User: How can a small protein grip a surface where acidic side chains sit among aromatic and polar ones? My target is a Pseudomonas CdiI immunity protein domain-containing protein.

Target sequence: MKNNYPELFQFFGCYFHQDWMCESSEPDDVVNLFVSESVPQTIEAVKKEILVLLMMSFGEEELREFLMDEMPCNYCYWLDWESAEAWLNHILEILSSDNVDLDEC

Starting 94-residue minibinder: GVILSLEVDGEKKEYDPDDPRKLQDVEYPDDAKLRFKVARSDGTIILEEEYSSPSPSNIRNAIAEVKKVLADPSVDVEVRRVLRPLLGFLYSLQ

In silico complex, binder last:
């Protein structure tokens, strides 16, 4: 499964690594850090892979295994979000707000 | 640009920004030297480290050195784009 999502693998492994809380206070700060360090092409690639992942309609158990064991993501999203799908859509919202300059001037 | 060179047990591997999967596939023997260099194409060295083995303490020290460069707000996006995959790789060795 992770072989089909190389940009998500890089995103979660590099930013939601074992020590992510030393770099950021909140999970949203981690996503904003990724945005601040990434070129638009990388941001769009991550958005595309989240969309593809969500379109596959995996159940919560499969998405949790993907995020926690295969990436891996070191943020326990279920403490703050009702589902992996809810959190992934939230990440998409953050990533989409950074493209506002291209669409709104 | 900026090039990451990784050497494992005498075998040099370069990170290719257009093929991010090559760094993910690196196998690492327990007693191999861990050696990496991040440099600009003009030869400027941003970070160069060598450790005698991938011991837990050596990996932690390598991670710390990468984090020091990433914490500097003057480091540009081109450098960060290379350092983050390196950081992810080092965490994968733990």
């Amino acid at each position: 499964m992770k072989n089909n999502y190389p940009e998500l693998f890089q995103f979660f492994g590099c930013y939601f690594h074992q020590d992510w809380m030393c770099e950021s206070s909140e999970p949203d700060d981690v996503v904003n850090l990724f945005v601040s360090e990434s070129v638009p092409q990388t941001i769009e690639a991550v958005k595309k892979e989240i969309l593809v992942l969500l379109m596959m309609s995996f159940g919560e158990e499969e998405l949790r295994e993907f995020l926690m064991d295969e990436m891996p993501c070191n943020y326990c999203y279920w403490l703050d979000w009702e589902s992996a799908e809810a959190w992934l859509n939230h990440i998409l919202e953050i990533l989409s707000s950074d493209n506002v300059d291209l669409d709104e001037c | 640009g900026v090039i990451l060179s990784l050497e494992v047990d005498g075998e040099k591997k370069e990170y290719d920004p257009d093929d991010p999967r090559k760094l993910q596939d690196v196998e690492y023997p327990d007693d191999a030297k861990l050696r990496f260099k991040v440099a600009r194409s003009d030869g400027t060295i941003i970070l160069e480290e060598e450790y005698s083995s991938p011991s837990p303490s050596n990996i932690r020290n390598a991670i710390a050195e990468v984090k020091k460069v990433l914490a500097d707000p003057s480091v540009d996006v081109e450098v960060r784009r290379v350092l983050r995959p390196l950081l992810g790789f080092l965490y994968s060795l733990q």

Model: It has to compensate for the water those groups lose on contact. In the starting model, binder R21 and Q24 rest against target P6 and F9, and binder K67 pairs with target D19. On the binder's third helix, V77, R80 and R84 gather around target E37, while Y91 meets the target's H17 to D19 loop. All structures and outcomes here are computed, not measured. Each candidate is built from and compared with the reference, the best design so far.

User: What's the binding outcome of R21I+R84L?

Model: A large predicted reduction. Binder R21 touches target P6, while R84 lies against target C14 and Y15 and forms salt bridges with E23 and E37. With both made hydrophobic, no reliable complex emerges. Lost charge pairing is a plausible cause, but this candidate cannot separate the two changes.

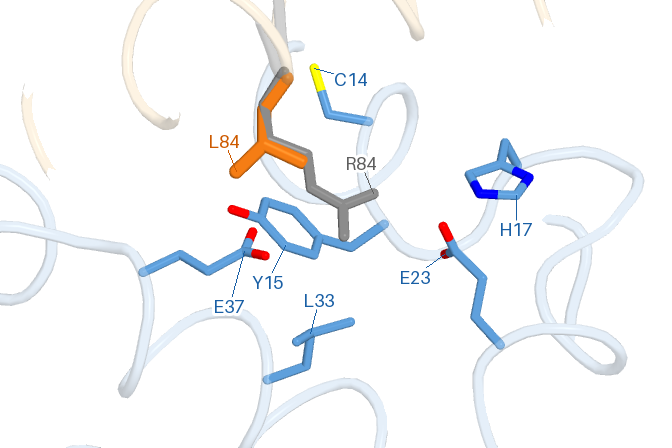
R84L overlaid on the earlier pose, with the old side chain gray, the new one orange, and target residues including C14, Y15, E23 and E37 blue. Dashes in these pictures mark polar contacts in a single prediction; the text goes by what most predictions agree on, which may be fewer bonds.

User: Is the Y91K variant going to bind the target worse?

Model: Yes, far worse, by prediction. The binder's tyrosine lies along target H17, Q18 and D19, hydrogen bonding to the last two. The lysine version finds no dependable placement, suggesting that positive charge cannot replace the ring, even beside an aspartate.

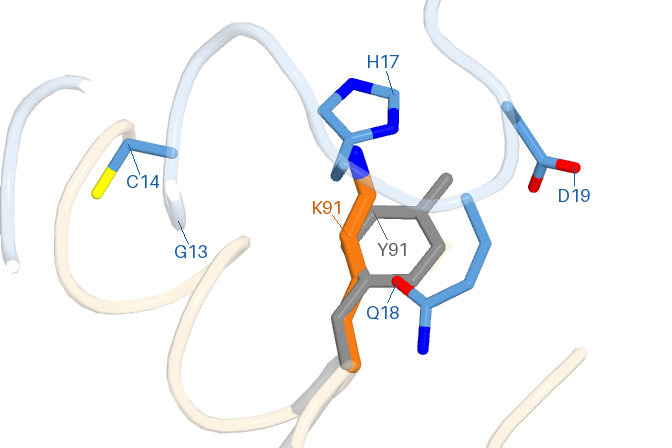
Y91K overlaid on the earlier pose, near target H17, Q18 and D19.

User: I'm worried I63R might wreck binding. Should I be?

Model: No, it is predicted to enhance it. I63, on the binder's second helix, has no consistent target contact, and arginine only grazes target Q18. Elsewhere, binder Q24 gains a hydrogen bond to target Q10, and binder R81 gains one to the backbone of target E37, so the benefit may be indirect. This candidate becomes the reference.

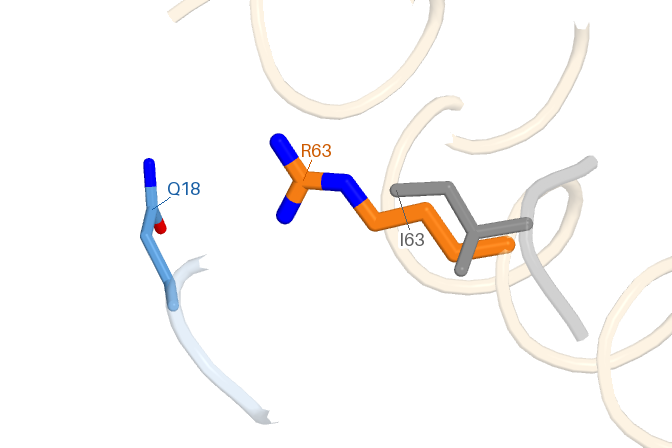
I63R beside target Q18.

User: I only have budget for variants that improve binding. Does L70R+Y91N qualify?

Model: It doesn't; predicted binding drops sharply. In the reference, binder L70 brushes target E23 and binder Y91 covers the target loop. The candidate has no trustworthy pose. Asparagine may be too small to stand in for tyrosine, though L70R could contribute too.

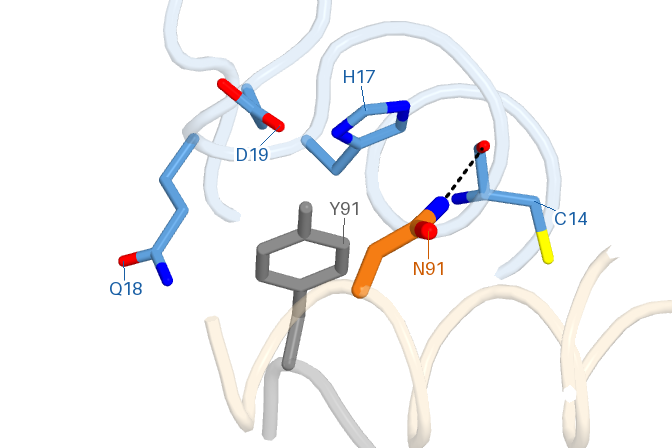
Y91N with target C14, H17, Q18 and D19.

User: Does L87T improve binding, or is it a liability?

Model: It's a serious predicted liability. Binder L87 only skims target H17, yet threonine leaves the complex without a convincing arrangement. That light contact doesn't explain the loss. Perhaps a beta-branched residue unsettles the third helix.

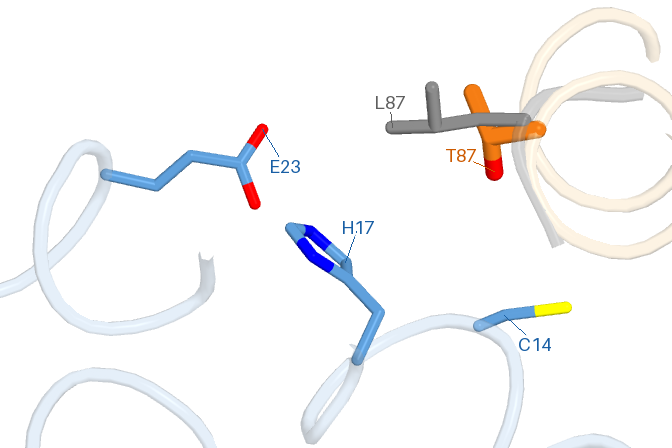
L87T overlaid on the earlier pose, near target C14, H17 and E23.

User: What's the binding outcome of K67R+F89Y?

Model: A large predicted improvement. On the binder's second helix, R67 keeps lysine's salt bridge to target D19 and also presses against that residue. Binder position 89 has no lasting target contact either way, and binder Q24 loses its hydrogen bond to target Q10. Arginine's broad guanidinium group may fit the aspartate better, but neither change is tested alone. Both enter the reference.

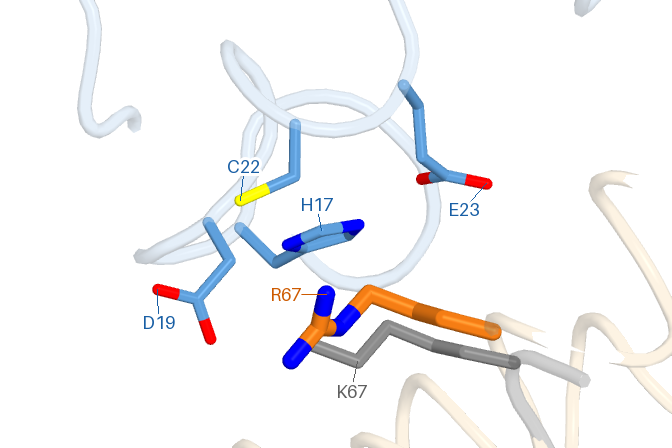
K67R with target H17, D19, C22 and E23.

User: Is P85L+Y91R going to bind worse?

Model: Yes, it is modelled as worse. The pose shifts: binder R91 leaves the loop that tyrosine occupies, lying against target F9 and G13 and hydrogen bonding to the backbones of target F9 and M71. Binder position 85 stays marginal. Binder R67 and R80 gain contacts, but R21 and Q24 lose their packing on target P6, Q10 and F9, apparently a poor trade.

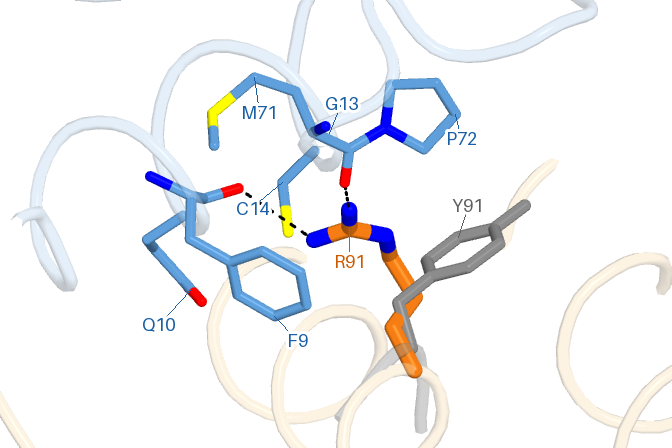
Y91R with the old binder overlaid on the new pose, near target F9, G13 and M71.

User: I'm worried V79A might wreck binding. Should I be?

Model: No, it seems to leave predicted binding alone. Neither side chain at this third-helix position consistently reaches the target. A salt bridge between binder R21 and target E7 disappears without evident cost. The reference keeps V79.

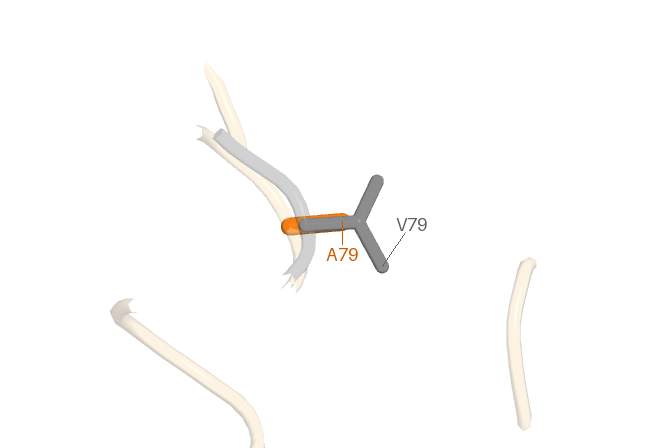
V79A, with no target residue close enough to draw.

User: My budget only covers improvements. Does Q24Y+R67M+R81V+P85I qualify?

Model: It doesn't; computed binding falls steeply. Binder Y24 stays against target F9 and adds a hydrogen bond to Q10. However, binder M67 gives up the target D19 salt bridge to lean on E23, V81 loses the hydrogen bond to target E37, and I85 remains peripheral. Binder R21 and V77 also shed contacts. The lost polar interactions probably outweigh the gain, though no single change can be blamed.

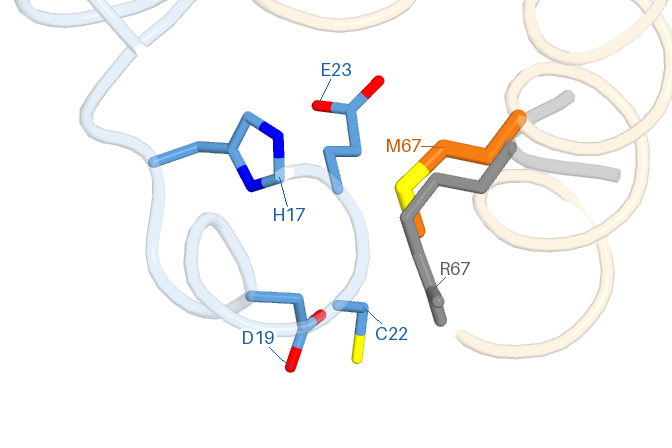
R67M with target H17, D19, C22 and E23.

User: Does D18E+R21K+N58Q+R63P improve binding, or is it a liability?

Model: It improves predicted binding. On the binder's first helix, K21 retains arginine's contacts with target P6 and Q10 and its salt bridge to E7, and now nestles against E7 too. Binder positions 18 and 58 make no regular target contact before or after, and P63 drops the faint touch on target Q18. Lysine's fit is a possible explanation, but it isn't isolated. All four changes join the reference.

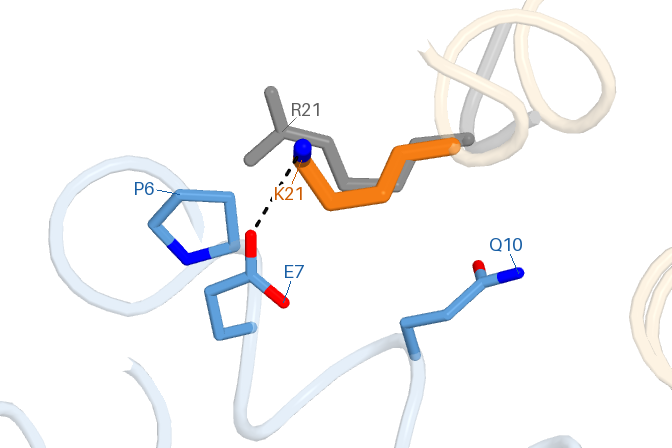
R21K with target P6, E7 and Q10.

User: What's the binding outcome of Q24M+R84A?

Model: A large predicted reduction. Binder Q24 rests on target F9, while binder R84 bridges target E23 and E37 and hydrogen bonds to the C14 backbone. The candidate cannot be placed reliably. Alanine offers none of arginine's polar chemistry, which likely matters, although Q24M may share responsibility.

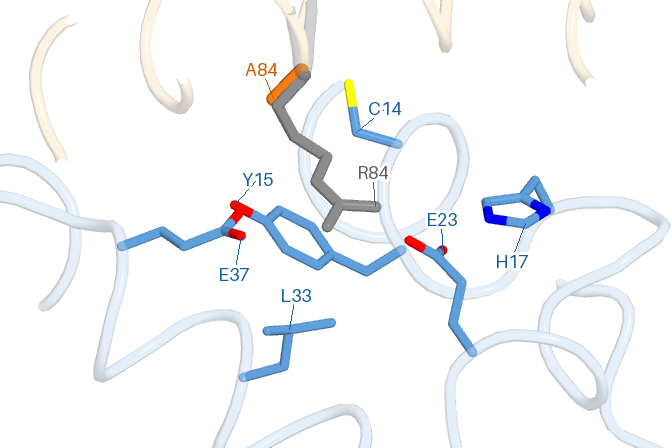
R84A overlaid on the earlier pose, near target C14, Y15, E23 and E37.

User: Will R67Y+L70R bind the target worse?

Model: Yes, far worse in the prediction. Binder Y67 trades the salt bridge with target D19 for hydrogen bonds to H17 and E23. Binder R70, where leucine makes only glancing contact, pairs with target E23 and E37, but binder R80 loses its hold on E37. The new arginine may simply compete for acids that already have partners.

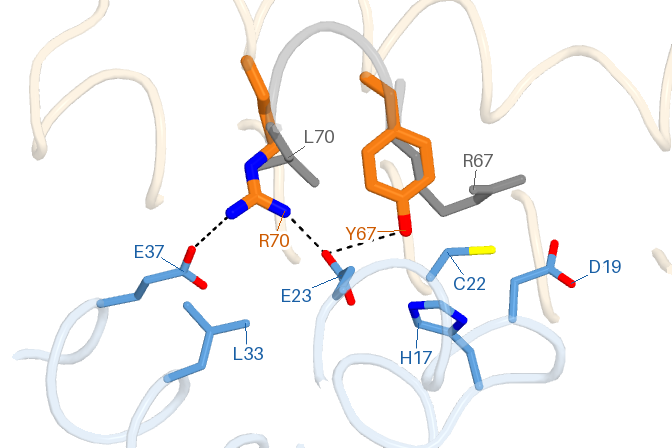
R67Y+L70R with target H17, D19, E23 and E37.

User: Should I worry that Q24I+R67V+R81F+R84K might wreck binding?

Model: Yes, binding is predicted to worsen greatly. The replaced binder residues contact target F9, D19, E37 and the patch around C14, and no credible pose remains. Lysine preserves the charge at binder position 84, but with three other changes, its adequacy there stays unknown.

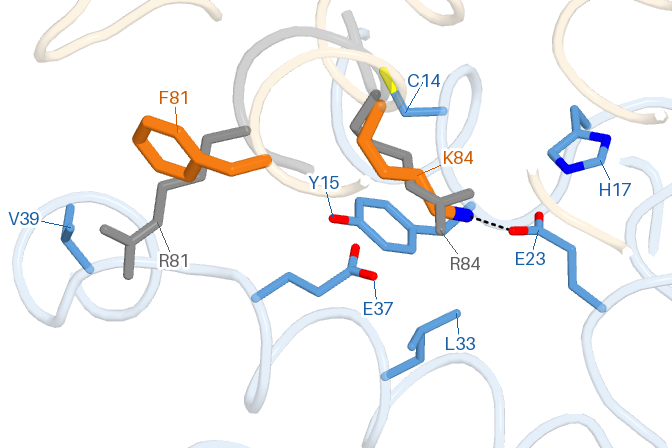
R84K+R81F with target C14, Y15, E23, E37 and V39.

User: I can only pay for better binding. Does R67K+Y91D qualify?

Model: It doesn't; expected binding goes far down. Binder K67 still pairs with target D19 and also meets H17, but binder D91 abandons the loop and scarcely reaches target G13. The binder shifts, gaining contacts at target C22 and E23 while its K21 loses packing on target P6, E7 and Q10. A short acid probably suits the neighborhood of D19 poorly, though reverting position 67 may also cost something.

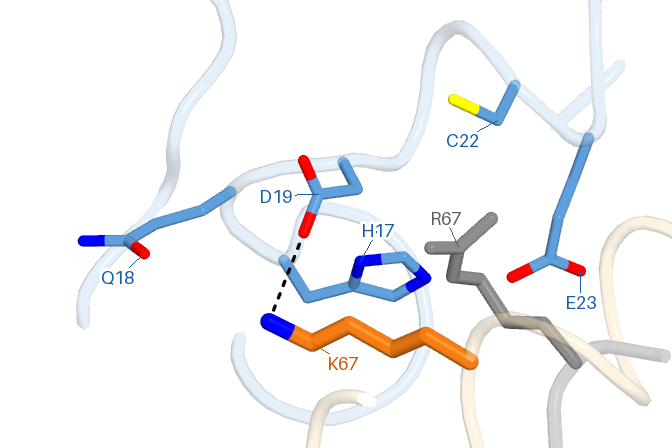
R67K with target H17, Q18, D19, C22 and E23.

User: Does R84L alone improve binding, or is it a liability?

Model: It's a major predicted liability. The arginine's contacts with target C14, Y15, E23 and E37 give way to an unresolved pose, and here the position is isolated. Leucine can pack, but its side chain forms neither salt bridges nor hydrogen bonds, which this site appears to require.

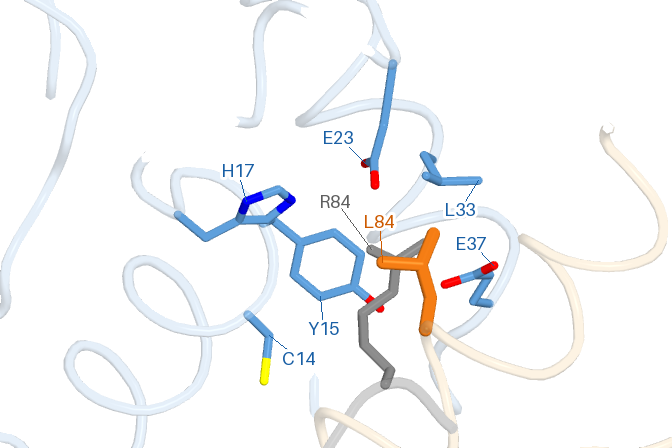
R84L with target C14, Y15, E23 and E37.

User: What's the binding outcome of K21Y?

Model: A predicted reduction. The binder's new tyrosine keeps only the contact with target Q10, losing P6 and the E7 salt bridge. A flexible, positive side chain seems to suit this spot better than a neutral ring.

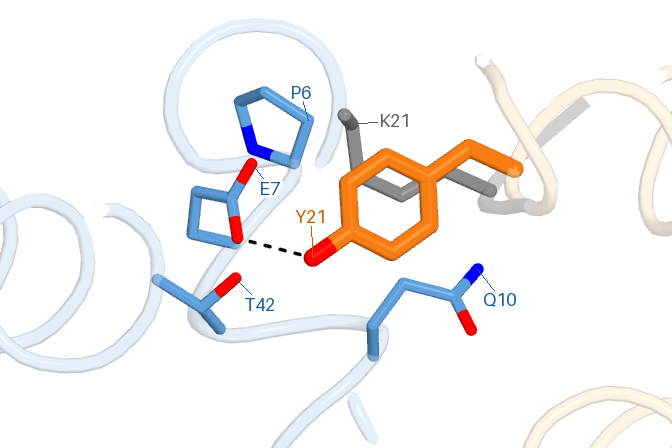
K21Y with target P6, E7, Q10 and T42.

User: Which design comes out best overall?

Model: The one carrying D18E+R21K+N58Q+I63P+K67R+F89Y relative to the start. It is predicted to bind far better than the starting design, with a confidently modelled interface.

Final sequence: GVILSLEVDGEKKEYDPEDPKKLQDVEYPDDAKLRFKVARSDGTIILEEEYSSPSPSQIRNAPAEVRKVLADPSVDVEVRRVLRPLLGYLYSLQ

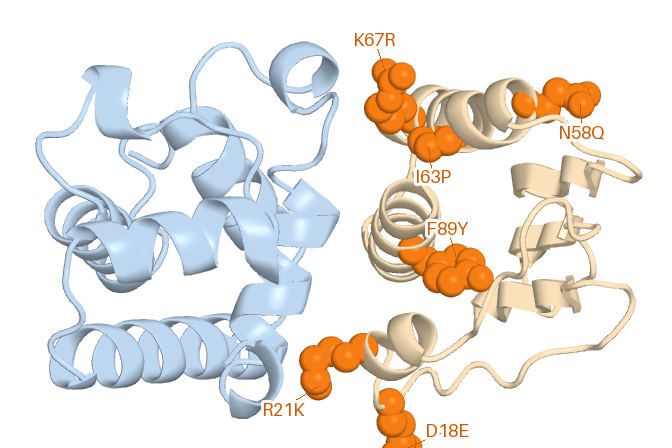
The whole final complex, with the target pale blue, the binder pale orange, and side chains that differ from the start as orange spheres.

User: What does this target want from a binder?

Model: The predictions favor positive side chains matched to particular acids, plus an aromatic ring on the target loop. Binder R84 is central, joining target E23 and E37 while lying against C14 and Y15. Binder V77, R80 and R81 surround target E37 with packing, a salt bridge and a hydrogen bond to its backbone. Binder Y91 covers target H17, Q18 and D19, and every candidate replacing it fares worse.

The favored design also has arginine at 67 for target D19 and lysine at 21 for target E7, although both arrive alongside other changes, and it keeps Q24 against target F9.

The predictions argue against hydrophobic replacements for binder R84, tyrosine at 21, and combinations that remove the positive charge at 67. They also favor keeping L87 despite its light contact. Avoid adding positive charge indiscriminately: in these models, it fails to pay when it displaces Y91 or comes at the expense of established salt bridges.